Side-chain swaps in a minibinder against a bacterial anti-sigma factor antagonist

A phenylalanine on a loop, offering its aromatic ring to an approaching partner, was the landmark of this site. It belonged to our target, a bacterial anti-sigma factor antagonist, and it faced a helical minibinder of 71 residues.

The target sequence: MEFTDRTEQGVTVVLAKGQRLDAAAAPRLKAHMVDLIQAGGQRFVLNLEQVDFMDSSGLASLMSSMKTLGGRGEMAVCCLGEKVRKLFAITRLDRGVFRIFETEAEAVSTLAAGPRTG

The starting binder: SSYSRFKMRIYDVLDKFIQKLVADIAAMAKETGDTSDDAQFSEIAIAARKHMGFFLREMRRVEEDYIRANQ

Structure prediction before any mutation:
């Protein structure tokens, strides 16, 4: 799995390019996020439209990325498939920890419009 | 700031919950040897159910502390 990124309206959109966010992909996501955070990124949307499976290693990498970002910014996810949505539900990640959007456009416009810290 | 510290406490509680899930899933997978997607989902659900009560209590405690500190 590869990760690409671009900036839209001051929001960094990260696209997961592959079907499985698992133990093989998790370290790559974390490394990609660290690089972007170190480069000054503060508002992130992770687009999971191509992902149809995620395991506990994937979840751990998401949490690790959020902790690295800390209070300096925020991270949202979008375009969850059915299995991934169920995983977020049973782990309560969909209950206020991650902002979850149906589409990338919604995620970007929301994060661009509502700064949490300035 | 008070809000930033609140966020970090929430992330810490959640991280500990996820780490417990990872540990339990690794133990279950070692026991069964089944790495199928269905088995992994079932194992996550089992581990989440086991740790959910403590996780929710800790989340509530952090939220209540924040509310009290900002009265």

That landmark was Phe53. The binder's second helix ran past it and on toward the target's Ile90 and Arg92, while its first helix lay along the target helix bearing Ser56, Met63 and Lys67. Each mutant was made from the best design so far and compared with it. All the structures and effects described here were computed, with the interface as the basis for judgment, and none was measured.

1. The predicted consequence of M8V was preserved binding. Met8, on the binder's first helix, had rested against the target's Gly70, whereas the shorter valine only grazed Gly71. The binder's Tyr11 also lost touch with target Met63. Neither loss seemed to matter much, and the starting design stayed in place.

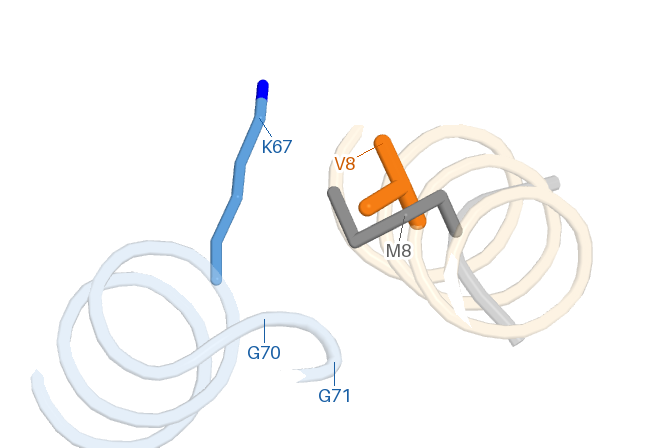
M8V near target Lys67, Gly70 and Gly71, with the old side chain in gray, the new one in orange and target residues in blue. Throughout, dashed lines are the polar contacts of just the one model drawn; the description keeps to bonds found in a majority of the models.

2. Y11N/Q40L greatly weakened predicted binding. The binder's Tyr11 had covered target Met63, Met66, Lys67 and Gly70, and its Gln40 had leaned on target Phe53. The mutant could not be placed reliably, so its contacts were unknown. A small, polar asparagine would plausibly cover methionines poorly, but the swaps came together and neither could be blamed alone. Both were dropped.

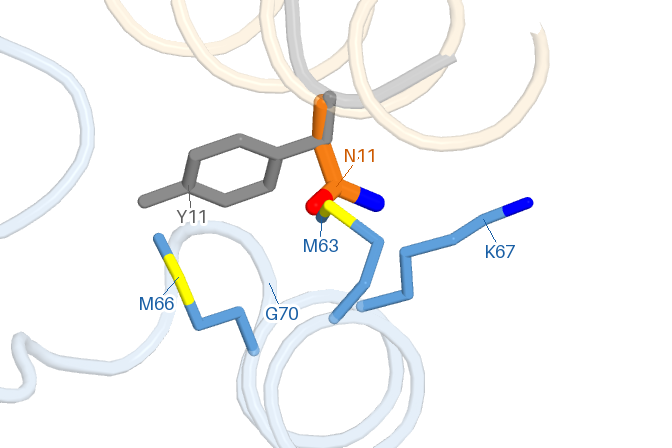
Y11N laid onto the earlier design's pose, beside target Met63, Met66, Lys67 and Gly70.

3. Against this target, S4E was computed to be favorable. Ser4, early in the binder's first helix, had hardly reached target Gly71. The longer glutamate lay against Gly71 and Arg72, and the binder's Lys7 gained a hydrogen bond to the Gly71 backbone. Extra reach, and perhaps an acid near an arginine, seemed to suit this loop. This mutant became the best design so far.

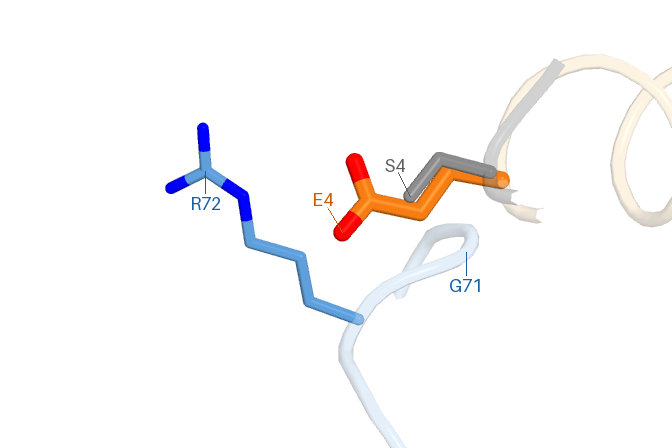
S4E with the target's Gly71 and Arg72.

4. As a result of I25Q, a great deal of predicted affinity was gained. The binder's Ile25 had merely brushed target Ser56, but glutamine hydrogen-bonded to that serine's side chain and backbone. The binder's Ile44 also settled against the serine, although its Glu4 let go of target Arg72 and its Lys7 of target Gly71. The amide probably satisfied polar groups that a hydrocarbon could not. The swap was carried forward.

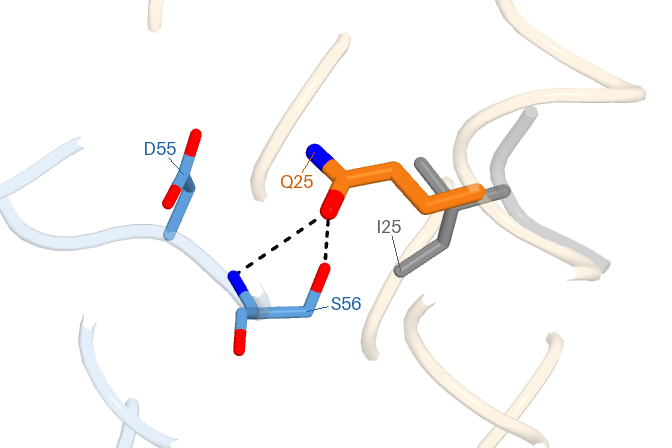
I25Q beside target Asp55 and Ser56.

5. Introduced into this binder, F54E was a neutral change for modelled binding. Neither phenylalanine nor glutamate kept any lasting contact with the target from this spot on the second helix, which probably explained why so drastic a change in chemistry passed unnoticed. It was not kept.

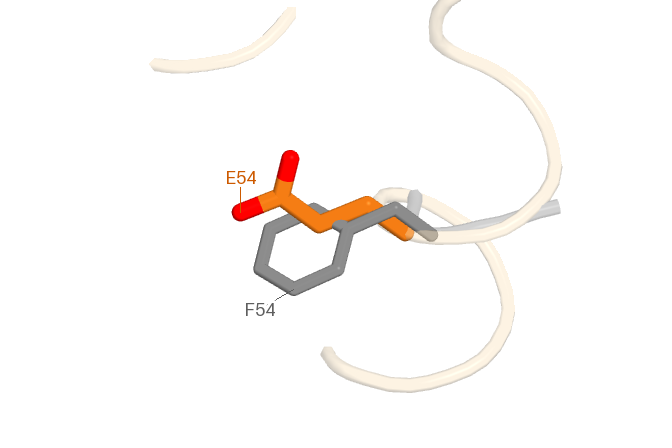
F54E, with no target residue near enough to be drawn.

6. The next entry, D15I, had an unfavorable effect on predicted binding. The binder's Asp15 had touched target Met63 and formed a salt bridge with Lys67. Isoleucine still touched both but could not pair with the charge, and the binder's Gln25 lost its hydrogen bond to the backbone of target Ser56. A new contact between binder Met8 and target Lys67 apparently did not repay those losses, so aspartate stayed.

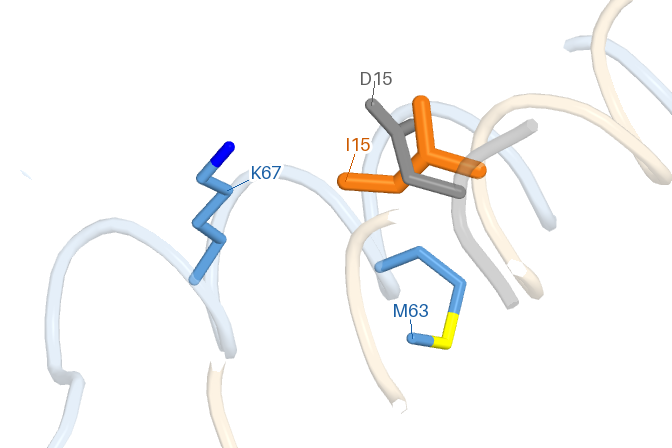
D15I with target Met63 and Lys67.

7. The consequence of M59K, by prediction, was that binding held steady. Met59, late in the binder's second helix, had only skimmed target Val97, and lysine found no stable partner. There seemed to be little to lose here, and the best design so far stood.

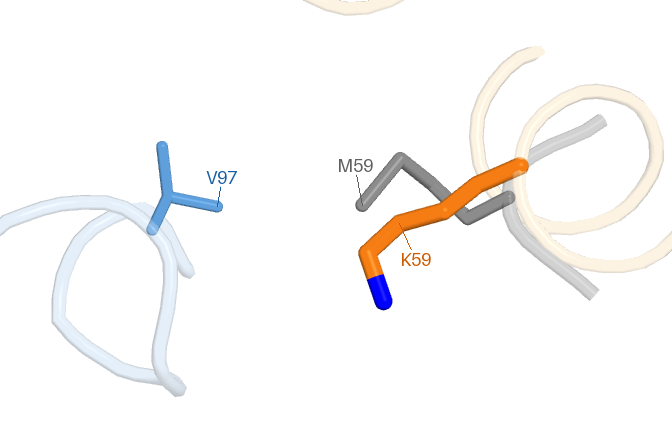
M59K near the target's Val97.

8. L14A/E43Y strengthened predicted binding. The binder's Leu14 had touched target Met63, Leu93 and Val97, and alanine kept only Val97. Yet the binder's Phe17 now reached target Leu93, its Ile18 reached Phe98, and its Gln25 hydrogen-bonded to Asp55, while its Asp37 lost a salt bridge to Lys83. Binder position 43 had no lasting contact before or after. A smaller residue at 14 may have let the first helix settle differently, but neither swap was tested alone. Both were carried forward.

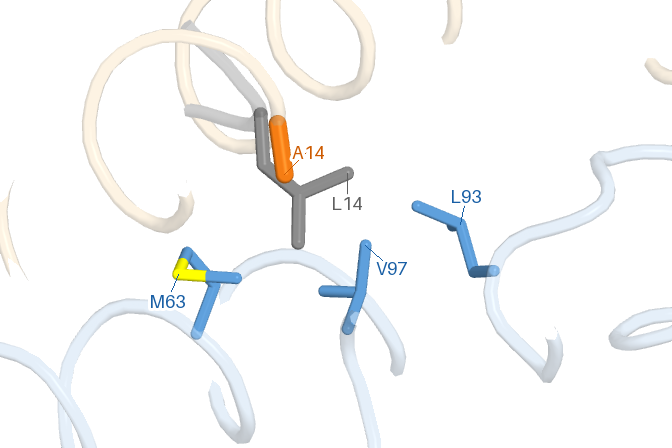
L14A among target Met63, Leu93 and Val97.

9. Toward the target, K7R had no computed effect. The binder's Lys7 had hovered at the edge of target Gly70, Gly73 and Glu74. Arginine hydrogen-bonded to the Gly73 backbone, and a salt bridge appeared between binder Asp38 and target Lys83. The added contacts brought no clear benefit, perhaps because water competes well for such groups, and lysine remained.

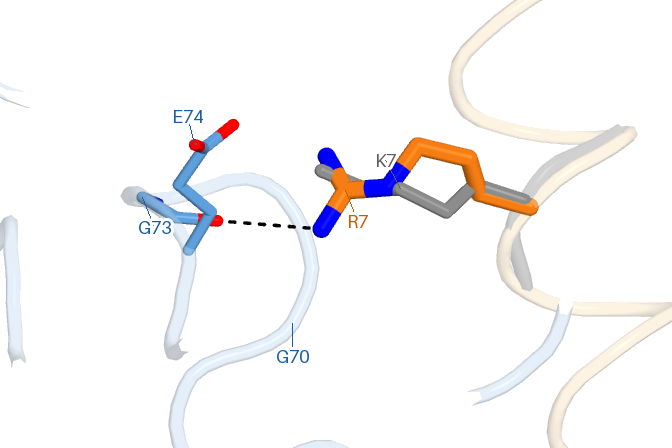
K7R beside target Gly70, Gly73 and Glu74.

10. As a result of I18W, much predicted affinity was lost. The binder's Ile18 had nestled among target Leu59, Ala60, Met63, Leu93 and Phe98. Tryptophan kept the leucines but traded the others for the polar Ser56 and Thr91. The binder's Tyr11 also parted from target Met63, and its Gln25 from Asp55. The ring was probably too bulky for this hydrophobic hollow, and the swap was dropped.

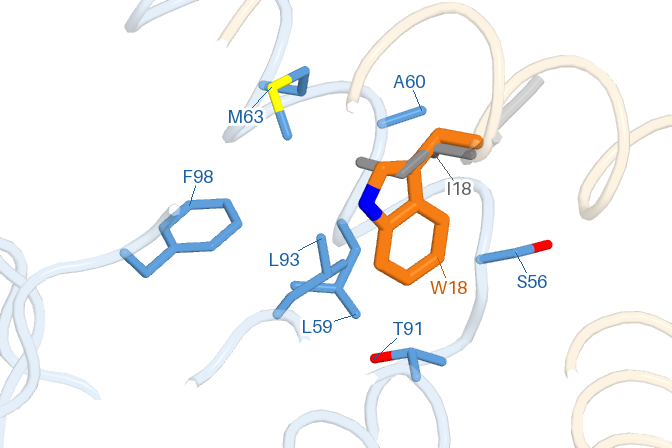
I18W amid target Ser56, Leu59, Ala60, Met63, Thr91, Leu93 and Phe98.

11. Introduced together, E4N/D37L were neutral for predicted binding. At binder position 4, asparagine loosened the contact with target Gly71. At position 37, leucine gave up the salt bridge to target Arg20 but lay against that arginine and Phe53. New links, from binder Lys7 to the target's Gly70 backbone and from binder Asp38 to target Lys83, may have compensated. Neither swap was kept.

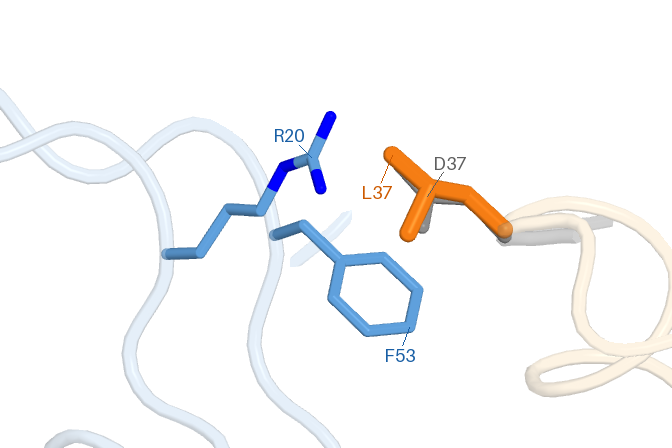
D37L with the target's Arg20 and Phe53.

12. For the entry Y11R/F17V, the modelled effect on binding was neutral. Arginine at binder position 11 kept tyrosine's contacts with target Met63 and Met66 and hydrogen-bonded to the backbone of Met66 and Gly70. Valine at 17 lost phenylalanine's hold on target Thr91 and Leu93. A gain may have offset a loss, or both may have been small. The best design so far was unchanged.

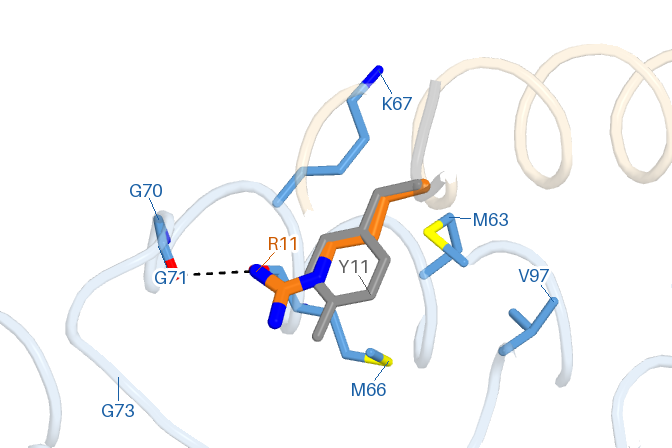
Y11R near target residues including Met63, Met66, Lys67 and Gly70.

13. The computed consequence of Y11M was preserved binding. Methionine lay against target Met63, Met66 and Lys67, just as the binder's tyrosine had. This suggested that a long side chain with enough nonpolar surface could do the job without a ring or a hydroxyl. With nothing gained, tyrosine stayed.

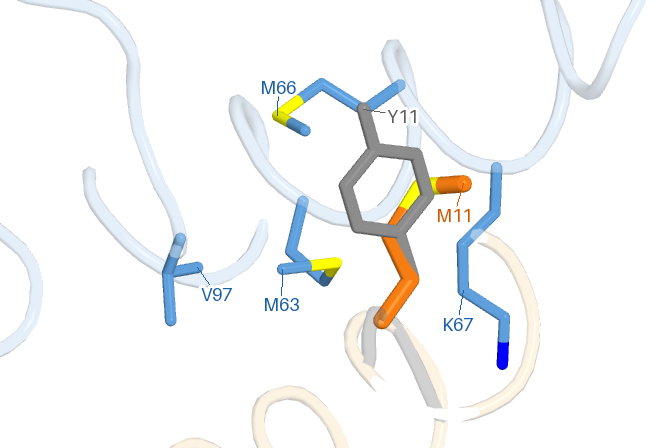
Y11M with target Met63, Met66, Lys67 and Val97.

14. F55Y/L56S left predicted binding essentially unchanged. On the binder's second helix, Tyr55 made firmer contact with target Leu93 than phenylalanine had, while the new serine lost leucine's contact with target Arg92. The binder's Phe17, Ile18 and Met52 slipped from target Leu93, Phe98 and Thr91, respectively, and its Asp38 paired with target Lys83. The contacts seemed to be reshuffled at little cost, and the pair was set aside.

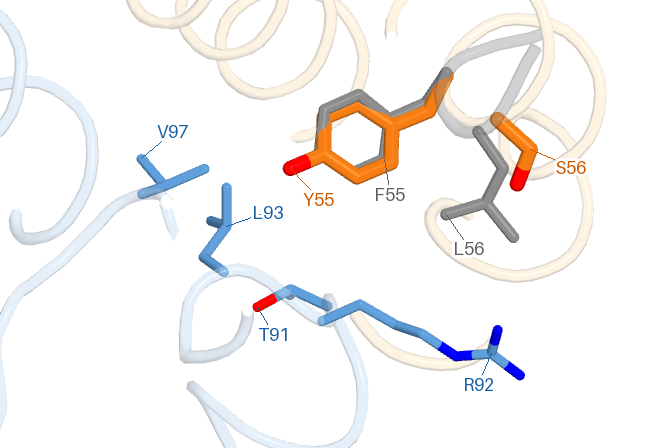
F55Y/L56S beside target Thr91, Arg92, Leu93 and Val97.

15. Against the target, I44K was predicted to be strongly unfavorable. Ile44, on the binder's second helix, had fitted against target Asp55, Ser56 and Leu87. With lysine, no trustworthy arrangement of the complex emerged. The nearby aspartate might have looked like an invitation, but forcing a long, charged side chain into a snug space probably cost too much. Isoleucine was retained.

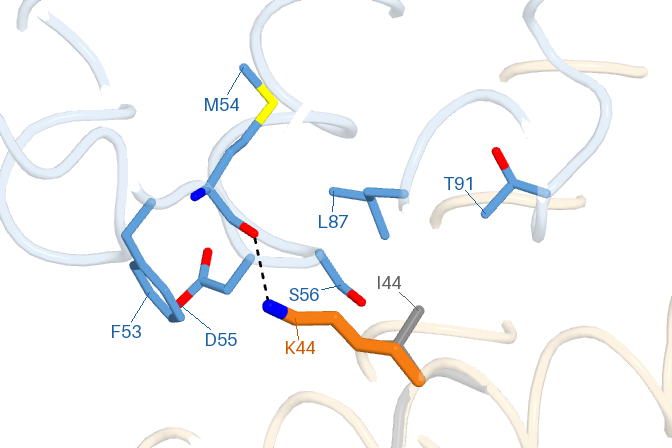
I44K with nearby target residues, including Asp55, Ser56 and Leu87.

16. As a result of D12Q, predicted affinity was neither gained nor lost. The binder's Asp12 had formed a salt bridge with target Lys67, and glutamine made no persistent contact. That bridge appeared dispensable, possibly because the binder's Asp15 paired with the same lysine. The swap was not carried forward.

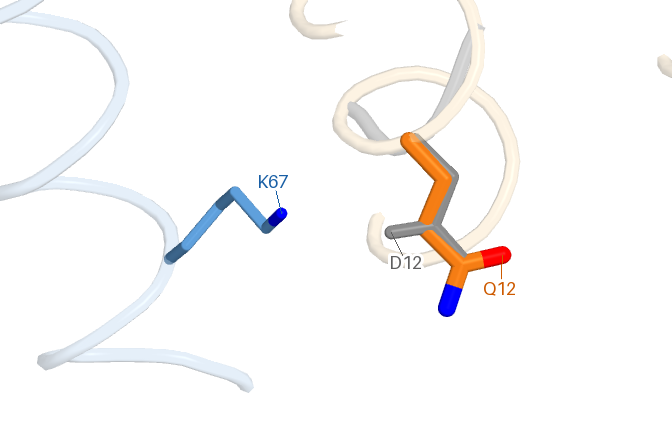
D12Q near the target's Lys67.

17. Introduced into this binder, K7N/D15W was a neutral change for computed binding. Asparagine at 7 lost only faint contacts. Tryptophan at 15 gave up the salt bridge but spread across target Ala60, Met63, Ser64 and Lys67. Its broad face may have repaid the missing charge as isoleucine had not, though the accompanying swap left that uncertain. The best design so far stood.

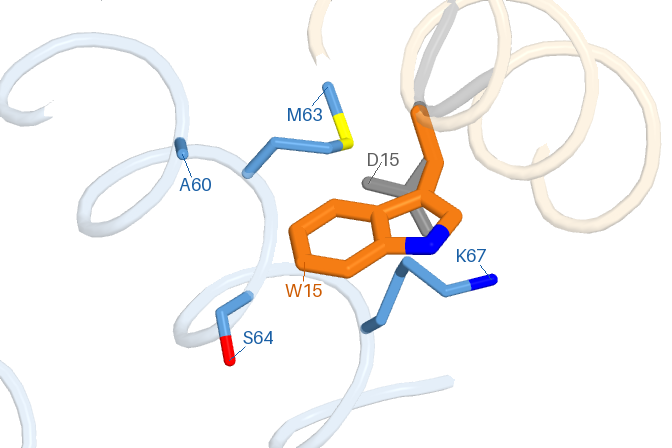
D15W with target Ala60, Met63, Ser64 and Lys67.

18. The entry D12Y was neutral in its predicted effect. Like glutamine before it, tyrosine surrendered the salt bridge to target Lys67 and found nothing steady in its place. Binder position 12 again seemed to contribute little, and aspartate remained.

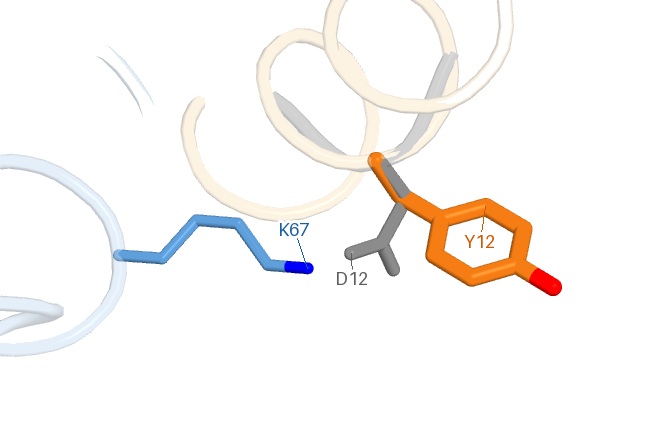
D12Y beside target Lys67.

19. The predicted consequence of A14F/D15K was weakened binding. Where the binder's Ala14 had touched only target Val97, phenylalanine also reached Met63, Arg92 and Leu93, but the binder's Phe17, Ile18 and Leu21 lost contacts nearby. Lysine at 15 replaced the salt bridge with a positive charge close to target Lys67. Crowding, repulsion or both could have been responsible, and the pair was dropped.

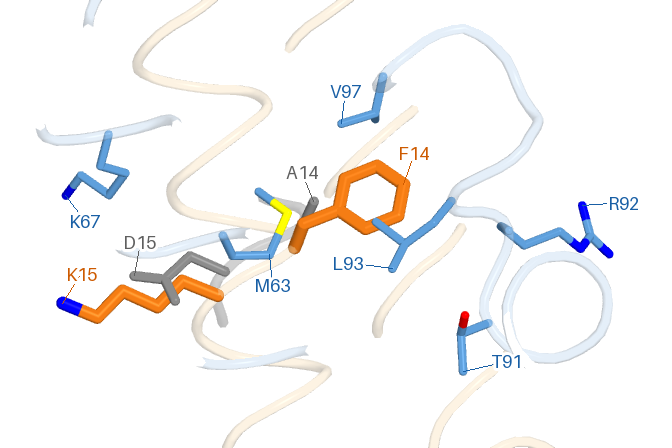
A14F/D15K among target Met63, Lys67, Thr91, Arg92, Leu93 and Val97.

The best design overall was therefore mutant 8, which carried S4E/L14A/I25Q/E43Y. Its predicted binding ranked far above that of the start, and its interface was modelled with confidence.

Its sequence: SSYERFKMRIYDVADKFIQKLVADQAAMAKETGDTSDDAQFSYIAIAARKHMGFFLREMRRVEEDYIRANQ

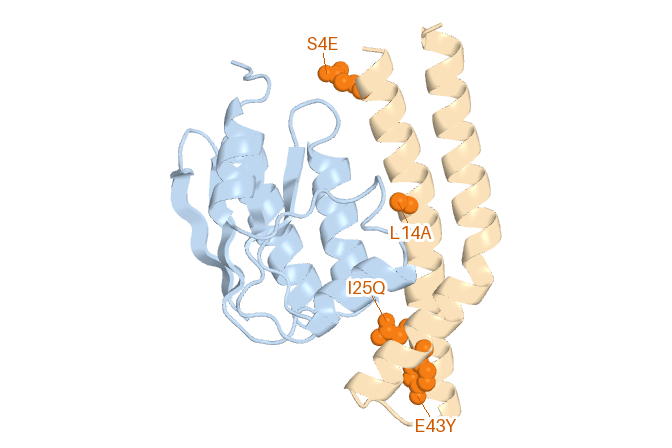
The final complex, with the target in pale blue, the binder in pale orange and the side chains of S4E/L14A/I25Q/E43Y as orange spheres.

So what did this target want from a binder? The predictions favored medium-sized hydrophobic side chains at the center: the binder's Ile18 among target Leu59, Met63, Leu93 and Phe98, and its Ile44 against target Leu87. Beside these, they strongly favored glutamine at binder position 25, hydrogen-bonding to target Ser56 and, in the final design, Asp55. They also preferred glutamate to serine at position 4, and favored alanine at 14 with tyrosine at 43, a benefit seen only as a pair.

Binder position 11 accepted long side chains able to cover target Met63 and Met66. Position 15 was well served by an acid facing target Lys67, although tryptophan was tolerated in a double mutant. Positions 7, 8, 12, 54 and 59 were indifferent to the swaps tried, and an extra hydrogen bond or salt bridge did not reliably help.

Above all, the predictions argued against great bulk at binder position 18 and a positive charge at 44. They also disfavored isoleucine at 15, asparagine at 11 combined with leucine at 40, and phenylalanine at 14 combined with a lysine at 15 that faced the target's own Lys67.